Biochemist: What are the two sequences?

Structural biologist: The target is the bacterial chemotaxis protein CheX: MNQELVIDKTIVSEFINAVKKVLNITAGEDVKDQVSYLEKSAEIPGEISATIDIEGDLRGKVAVSFARDYARTITSKIIGCDESELSEEDVEEGMGEIVNQVTGKVRTDLWNYGYRFNISIPEIINAPISQIQTYEIIPVHIIVFKANKSMFAVQINVQEKNIL

The starting binder is a nanobody, numbered sequentially along its chain rather than by an antibody scheme: QVQLQESGGGLVQAGGSLRLSCAASGSIPEKYLWTWYRQAPGKQREWVATMFDDDDTLYASSVEGRFTLSRDNAKNTVYLQMNSLKPEDTAVYYCNLPQNGNSYWGQGTQVTVSS

Structure prediction before any mutation:
């Protein structure tokens, strides 16, 4: 028996592609997707998380969760400065930029498939992704990525508005 | 379908060592991760370590240098060697096997580190 309200594989593929593209473009990072799966509880490695809400033909919440050291490294590359120069606020802004660009790219790419939706301003949680509220009846889809000396996860708690 | 069985937990004094095992039965998928999590009383479950299918490993900063993953493919078993244990390592340790489509969990094994 399949999970009842699972999202379309195309949507998952676009998130995978967006993460790879965004991290490559913004930070020169080449990341590889490892596994993607459904999980009732969002138990994902990470110490700092960024979330963004989606409303429209897709609705729900997307989150990216990084180890703090990796978040600092990525932010330093986005800004173009030494990690030692970063404030905590800089890291939070870097996290928000990542989730915003990933979700924005997905929005652009899914436009070609007829999806129309808006994305919110990112919210940063200085905690593991398991502390992020999810929509109870929408399945949680997890994508795990391997990066250089780190790994991270993307949580997709999103449903298509017209699915029965 | 995969079933996971943890073993090797117990009571140990600070500075001591334990080795946890997680044995998998059933069909192991082509693409997977061997993962350990732990949950201390009153806390959220936290990631401990992951072994990728190419034998690369990653550890949480709180355990790096003290914990080591290894595996025995003939037995479909992963091991977590835990050295220099601290009271803060006290938790139920869970084996987890994420794969495409589904993620599998064991029942957990208790590790208690006394001061």
């Amino acid at each position: 028996m399949n999970q009842e309200l699972v999202i379309d594989k195309t949507i998952v593929s676009e998130f995978i592609n967006a993460v790879k593209k965004v991290l490559n473009i913004t930070a020169g990072e080449d990341v590889k997707d490892q596994v993607s799966y459904l999980e009732k509880s969002a138990e994902i490695p990470g110490e700092i998380s960024a979330t963004i809400d989606i409303e429209g033909d897709l609705r729900g919440k997307v989150a990216v969760s990084f180890a703090r050291d990796y978040a600092r490294t990525i932010t330093s590359k986005i800004i173009g400065c030494d990690e030692s120069e970063l404030s905590e606020e800089d890291v939070e802004e870097g996290m928000g930029e990542i989730v915003n660009q990933v979700t924005g790219k997905v929005r652009t790419d899914l436009w070609n498939y007829g999806y129309r939706f808006n994305i919110s301003i990112p919210e940063i949680i200085n905690a593991p992704i398991s502390q992020i509220q999810t929509y109870e009846i929408i399945p949680v889809h997890i994508i795990v990525f391997k990066a250089n000396k780190s790994m991270f996860a993307v949580q997709i708690n999103v449903q298509e508005k017209n699915i029965l | 379908q995969v079933q996971l069985q943890e073993s090797g937990g117990g009571l140990v004094q600070a500075g001591g060592s334990l080795r946890l095992s997680c044995a998998a039965s059933g069909s192991i998928p082509e693409k997977y991760l061997w993962t350990w999590y732990r949950q201390a009383p009153g806390k959220q479950r936290e990631w401990v370590a992951t072994m990728f299918d190419d034998d690369d490993t990653l550890y949480a900063s709180s355990v790096e240098g003290r914990f080591t993953l290894s595996r025995d493919n003939a037995k479909n078993t992963v091991y977590l060697q835990m050295n220099s244990l601290k009271p803060e390592d006290t938790a139920v340790y869970y084996c987890n096997l994420p794969q495409n489509g589904n993620s599998y969990w064991g029942q957990g094994t208790q590790v208690t580190v006394s001061s």

Biochemist: Where does it sit?

Structural biologist: Along the CheX strand from Asp33 to Glu39, the loop around Glu43, and a neighbouring patch that includes Val144, Lys146 and Met151. All three CDR loops and part of the nanobody's framework take part. Every structure and binding outcome we discuss is computed, not measured.

Biochemist: The first trial changes Lys31 to Arg, in CDR1. How does it fare?

Structural biologist: It is predicted to bind better, and becomes the parent sequence, the best design so far. Lysine already hydrogen-bonds to the backbone of CheX Asp33 and Gln34 and lies against Gln34. Arginine keeps all that and adds a salt bridge to Asp33, probably helped by its longer reach. Elsewhere, binder Gln44 gains a hydrogen bond to CheX Gln131.

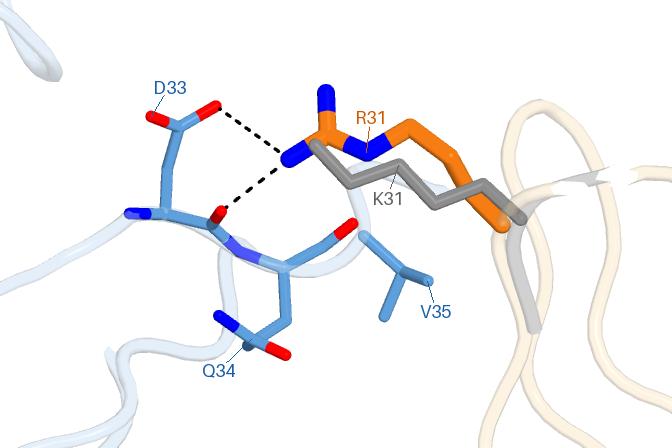
Lys31 to Arg beside CheX Asp33, Gln34 and Val35, with the old side chain gray, the new one orange and target residues blue. These views use one predicted model apiece and draw its polar contacts as dashes; the text goes by what most predictions agree on, which may be fewer bonds.

Biochemist: What about Asn100 to Arg, in CDR3?

Structural biologist: That ranks far lower. Asparagine hydrogen-bonds to the backbone of CheX Ser36, whereas the arginine variant cannot be placed reliably on the target. A short polar side chain may fit this strand better, but there are no trustworthy new contacts to confirm that.

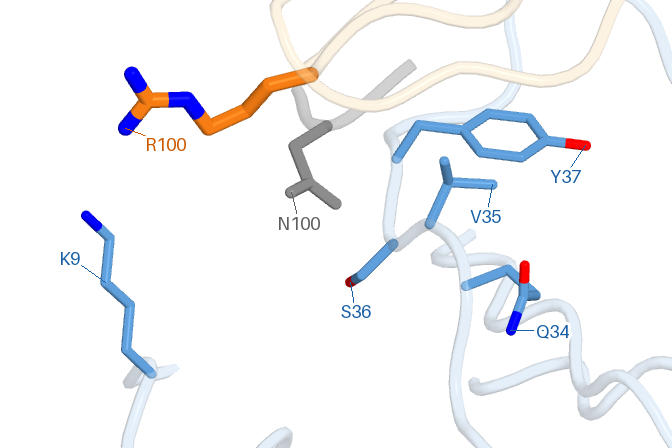
Asn100 to Arg, overlaid on the parent pose near CheX Lys9 and Gln34 to Tyr37.

Biochemist: And Arg31 to Leu?

Structural biologist: It comes out far behind in the prediction. Leucine's side chain offers neither hydrogen bonds nor charge, and the contacts with CheX Asp33 and Gln34 disappear with no lasting replacement. Binder Asn100 now rests against CheX Val35, which apparently does not compensate.

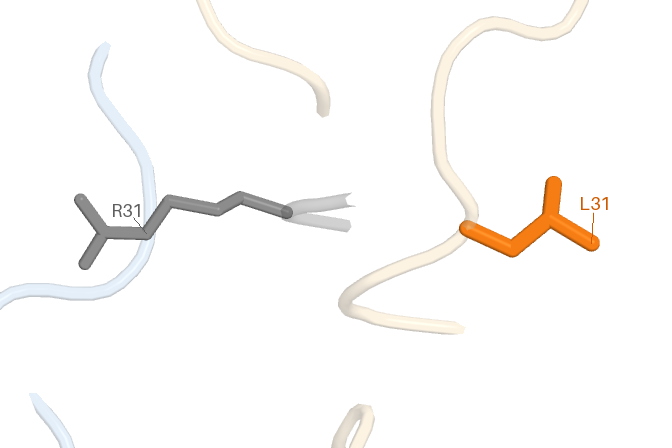
Arg31 to Leu, with the parent binder overlaid on the variant's pose.

Biochemist: What does Asp54 to Tyr do in CDR2?

Structural biologist: The variant is predicted to bind much worse. Aspartate forms a salt bridge with CheX Lys146, and with tyrosine there is no dependable binding arrangement. Losing the negative charge is a likely cause, though the added bulk could also matter.

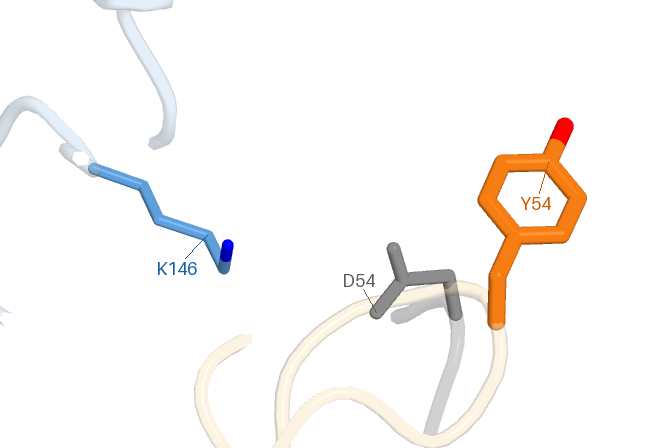
Asp54 to Tyr near CheX Lys146.

Biochemist: Suppose Arg31 to Phe comes together with Ser103 to Thr, in CDR3.

Structural biologist: The pair ranks far below the parent sequence. Phenylalanine trades arginine's contacts with CheX Asp33 and Gln34 for packing against Val35, and binder Leu33 loses CheX Val144. Threonine lies against CheX Tyr37, as serine does. The leucine result makes position 31 the natural suspect, but this trial cannot separate the mutations.

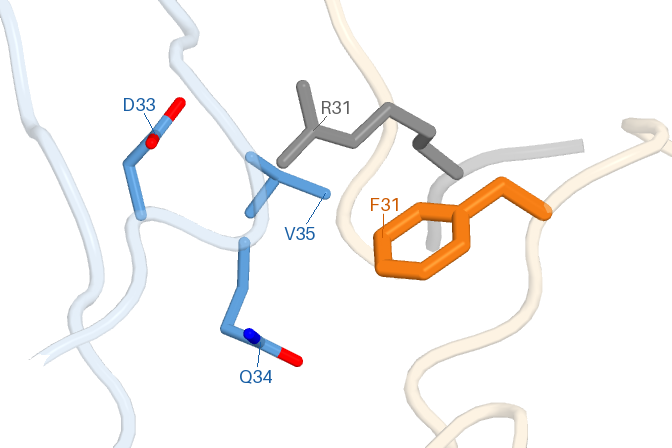
Arg31 to Phe beside CheX Asp33, Gln34 and Val35.

Biochemist: How about Tyr104 to Leu, also in CDR3?

Structural biologist: The ranking is essentially unchanged. Neither side chain keeps in contact with CheX, so the interface seems indifferent to the swap. The parent sequence retains tyrosine.

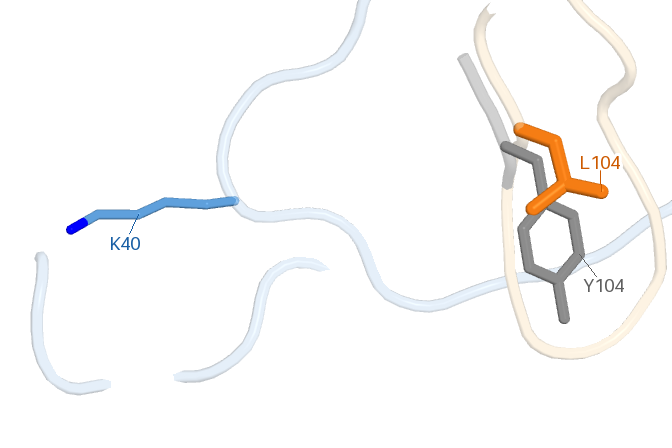
Tyr104 to Leu near CheX Lys40.

Biochemist: Next come Thr50 to Ile in CDR2 and Gly101 to Asp in CDR3.

Structural biologist: Together they are predicted to bind worse. Isoleucine touches CheX Met151 as threonine does, but binder Trp47 loses its contact with that methionine. Glycine's backbone hydrogen-bonds to the backbone of CheX Ser36 and Leu38. Aspartate keeps the Ser36 bond and gains a salt bridge to Lys9, while losing Leu38. Crowding at Met151 or a less flexible loop could each be responsible.

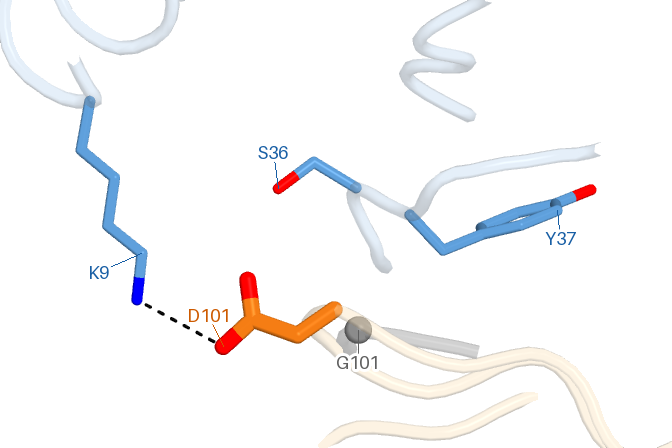
Gly101 to Asp beside CheX Lys9, Ser36 and Tyr37.

Biochemist: And the next CDR3 residue, Asn102 to Arg?

Structural biologist: It comes out about level, and is not kept. Asparagine only grazes CheX Tyr37. Arginine also brushes Met1 and Leu38, but these glancing contacts appear to add little.

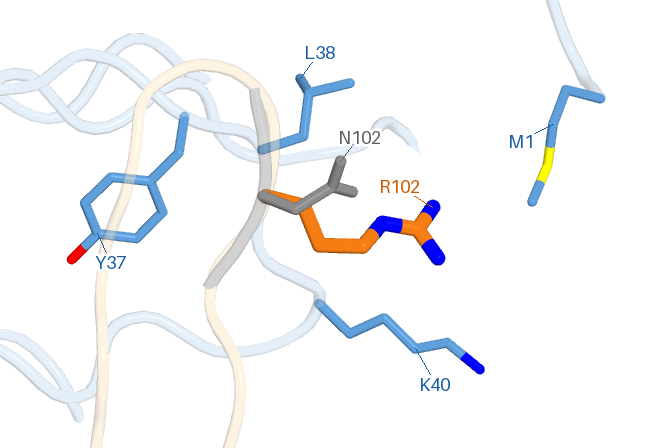
Asn102 to Arg near CheX Met1, Tyr37, Leu38 and Lys40.

Biochemist: What happens with Ser103 to Phe?

Structural biologist: Predicted binding is much worse. The ring keeps serine's contact with CheX Tyr37 and extends to Glu39 and Ala42, but binder Asn100 loses its hydrogen bond to the CheX Ser36 backbone. I infer that the bulk shifts CDR3 against the strand, at a cost the extra packing does not repay.

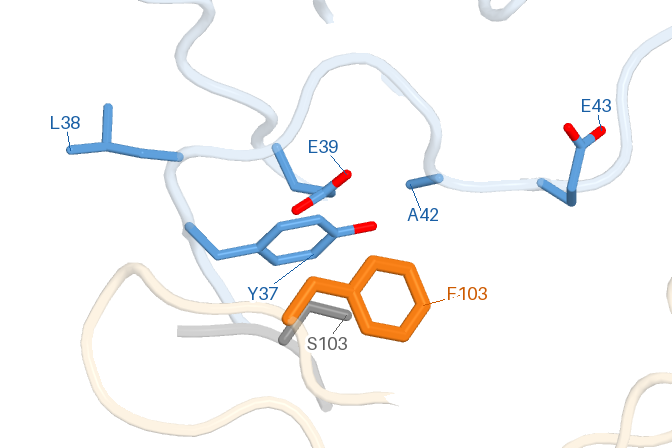
Ser103 to Phe beside CheX Tyr37, Leu38, Glu39, Ala42 and Glu43.

Biochemist: Back in CDR1, how does Leu33 to Met do?

Structural biologist: This one comes out ahead and becomes the parent sequence. Leucine contacts CheX Val35 and Val144, and methionine only Val144. However, the backbone of binder Tyr32 and binder Asp53 now hydrogen-bond to CheX Gln34. Perhaps the flexible, unbranched side chain suits the hydrophobic surface while letting its neighbours settle closer.

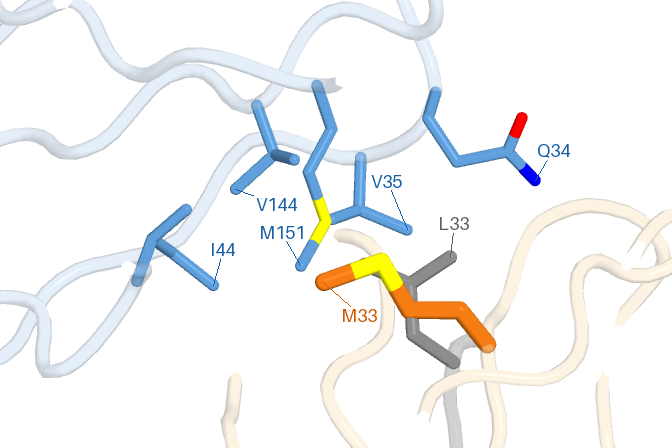
Leu33 to Met among CheX Gln34, Val35, Ile44, Val144 and Met151.

Biochemist: What about Asn102 to Val?

Structural biologist: It ranks about the same, so asparagine stays. Valine skims CheX Tyr37 just as lightly. With polar, charged and hydrophobic residues performing alike, this position looks peripheral.

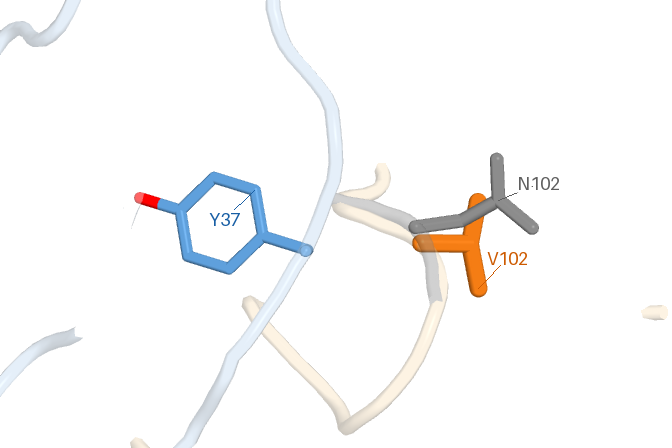
Asn102 to Val near CheX Tyr37.

Biochemist: Now take Tyr32 to Gln in CDR1 with Pro98 to Thr in CDR3.

Structural biologist: That combination falls far behind in the prediction. Position 32 loses its backbone hydrogen bond to CheX Gln34, binder Asp53 loses its bond there too, and binder Asp56 stops packing against CheX Lys146. Threonine keeps proline's contact with CheX Tyr37 and adds Val35. Binder Met33 also reaches Val35, and binder Arg31 gains a hydrogen bond to the Gln34 backbone. Either mutation might disturb loop shape, and the mixed contacts do not settle which matters.

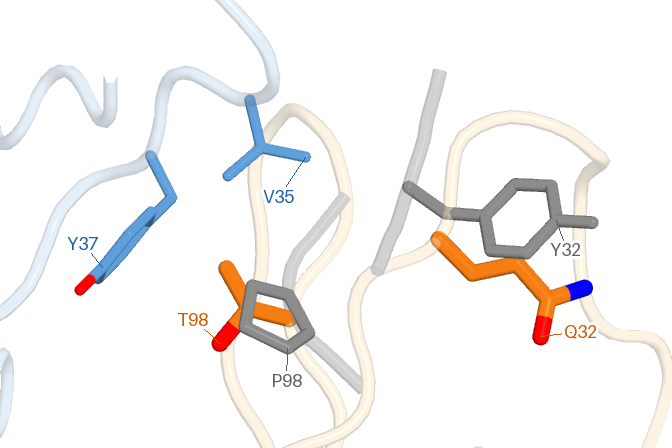
Pro98 to Thr and Tyr32 to Gln, with CheX Val35 and Tyr37.

Biochemist: And Phe52 to Leu with Leu58 to Phe, both in CDR2?

Structural biologist: The pair ranks higher, and both mutations enter the parent sequence. Leu52 keeps phenylalanine's contacts with CheX Gln34 and Lys146 but gives up Met151. Phe58 covers CheX Lys149, Ser150 and Met151, as leucine does. Binder Met33 gains CheX Val35 and Tyr37, and binder Arg31 gains a hydrogen bond to the Gln34 backbone. Meanwhile, binder Tyr32 and Asp53 lose their bonds to Gln34, and binder Tyr37 loses its bond to the CheX Glu43 backbone. Moving the aromatic bulk may improve the fit around Met151, but neither mutation can be credited alone.

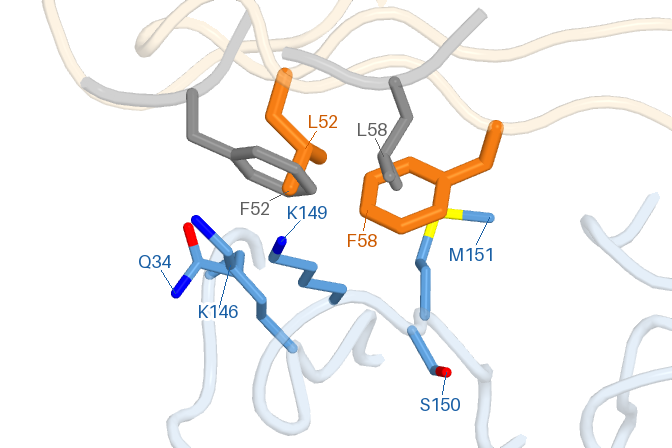
Leu58 to Phe and Phe52 to Leu beside CheX Gln34, Lys146, Lys149, Ser150 and Met151.

Biochemist: What does Pro98 to Phe give?

Structural biologist: A design predicted to bind far worse. Proline sits against CheX Tyr37, whereas the variant docks differently, with phenylalanine on CheX Thr26 and Ile78. The ring may be too large for the original arrangement.

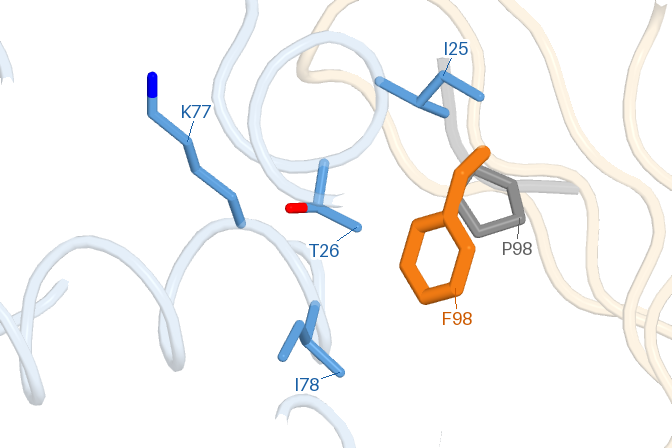
Pro98 to Phe near CheX Ile25, Thr26, Lys77 and Ile78, with the parent binder overlaid on the variant's pose.

Biochemist: How about Phe58 to Trp together with Gly101 to Arg?

Structural biologist: They rank lower. Tryptophan leaves CheX Lys149 and Ser150 for Pro45, Gly46 and Phe152, staying on Met151 and hydrogen-bonding to its backbone. Arg101 exchanges glycine's backbone bond with CheX Ser36 for a salt bridge to Glu4, while binder Asn100 gains a backbone bond with CheX Leu38. Elsewhere, binder Arg31 loses its bond to the CheX Asp33 backbone, binder Trp47 loses CheX Met151, and binder Leu52 loses CheX Lys146. The new contacts seem to displace established ones, though either mutation could be the cause.

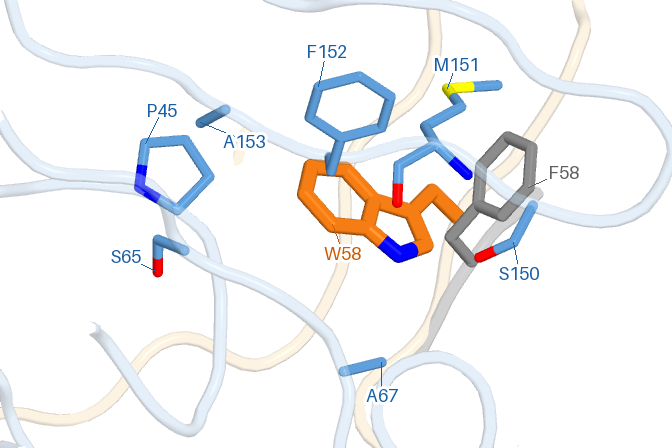
Phe58 to Trp among CheX Pro45, Ala67, Ser150, Met151 and Phe152.

Biochemist: And Tyr59 to Leu in CDR2, with Pro98 to Ile?

Structural biologist: The prediction is roughly a tie, so neither is kept. Position 59 has no lasting target contact either way. Isoleucine holds CheX Tyr37 and adds Val35, and binder Gly101 regains its backbone bond with CheX Leu38. Against that, binder Arg31 loses its bonds to the CheX Asp33 and Gln34 backbone, and binder Leu52 leaves Gln34. The gains and losses may cancel.

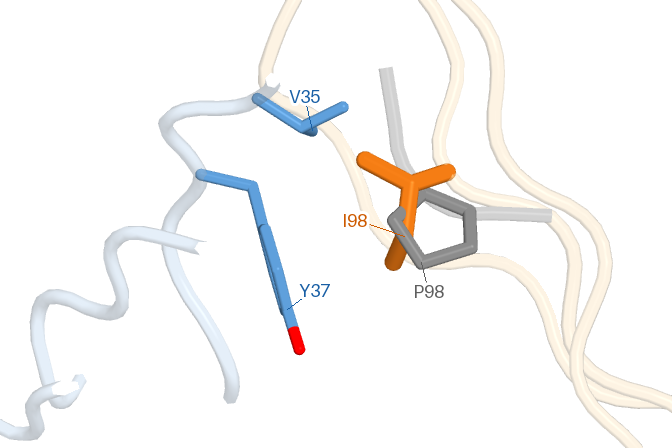
Pro98 to Ile beside CheX Val35 and Tyr37.

Biochemist: What about Pro98 to Lys?

Structural biologist: It ends up far behind the parent sequence. Lysine still touches CheX Tyr37 and adds a salt bridge to Glu39. Binder Phe58 gains CheX Lys146, and binder Ser61 hydrogen-bonds to the CheX Asp69 backbone. But binder Leu52 and Asp56 no longer lie against Lys146, and binder Arg31 loses its bond to the CheX Asp33 backbone. A long, charged residue here seems to unsettle the wider interface.

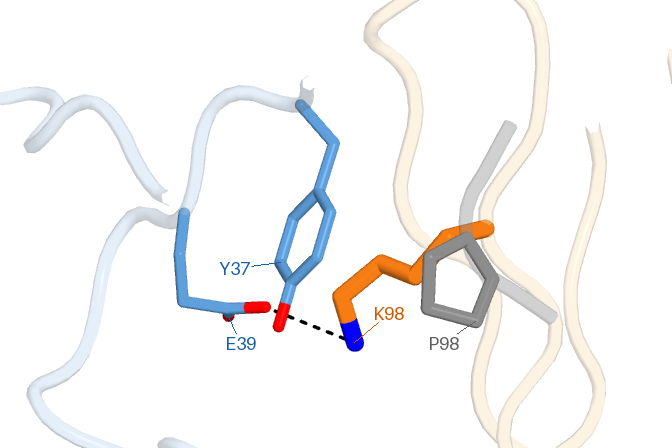
Pro98 to Lys beside CheX Tyr37 and Glu39.

Biochemist: Which design is best overall?

Structural biologist: The one carrying Lys31 to Arg, Leu33 to Met, Phe52 to Leu and Leu58 to Phe. It is predicted to bind far better than the start, with a confidently modelled interface: QVQLQESGGGLVQAGGSLRLSCAASGSIPERYMWTWYRQAPGKQREWVATMLDDDDTFYASSVEGRFTLSRDNAKNTVYLQMNSLKPEDTAVYYCNLPQNGNSYWGQGTQVTVSS

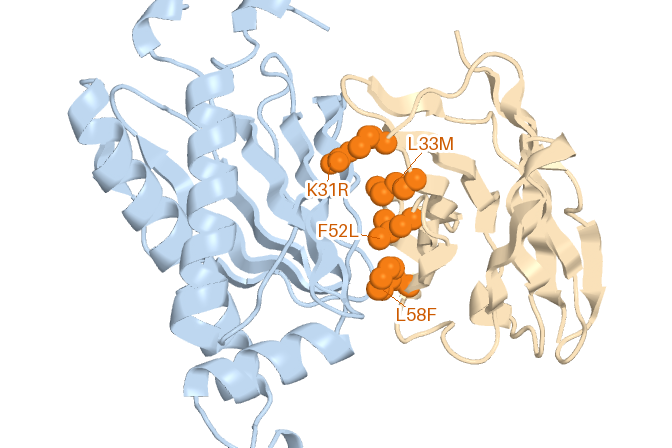
The final complex, with CheX pale blue, the nanobody pale orange and side chains that differ from the start as orange spheres.

Biochemist: So what does CheX want from a binder?

Structural biologist: In CDR1, the predictions favor Arg31 hydrogen-bonding to the backbone of CheX Asp33 and Gln34, although its salt bridge is absent from the final model. They also favor a flexible hydrophobic Met33 against CheX Val35, Tyr37 and Val144. In CDR2, acidic Asp54 and Asp56 meet CheX Lys146, while Leu52 paired with aromatic Phe58 covers the surface from Gln34 to Met151.

In CDR3, the preference is for a modestly sized nonpolar residue at 98, such as proline, and a small one at 103, both against CheX Tyr37. Short, polar Asn100 and the Gly101 backbone hold the strand at Ser36. The framework contributes too, with binder Tyr37 and Arg45 at CheX Glu43, Trp47 at Pro45 and Met151, and Trp105 at Glu39, though none of these is varied here.

Binder positions 102 and 104 look tolerant. The predictions disfavor hydrophobic residues at 31, tyrosine at 54, aromatic bulk at 98 or 103, and long positive side chains at 98 or 100. They also warn against chasing a new salt bridge or extra packing that costs contacts along the CheX strand or around Lys146.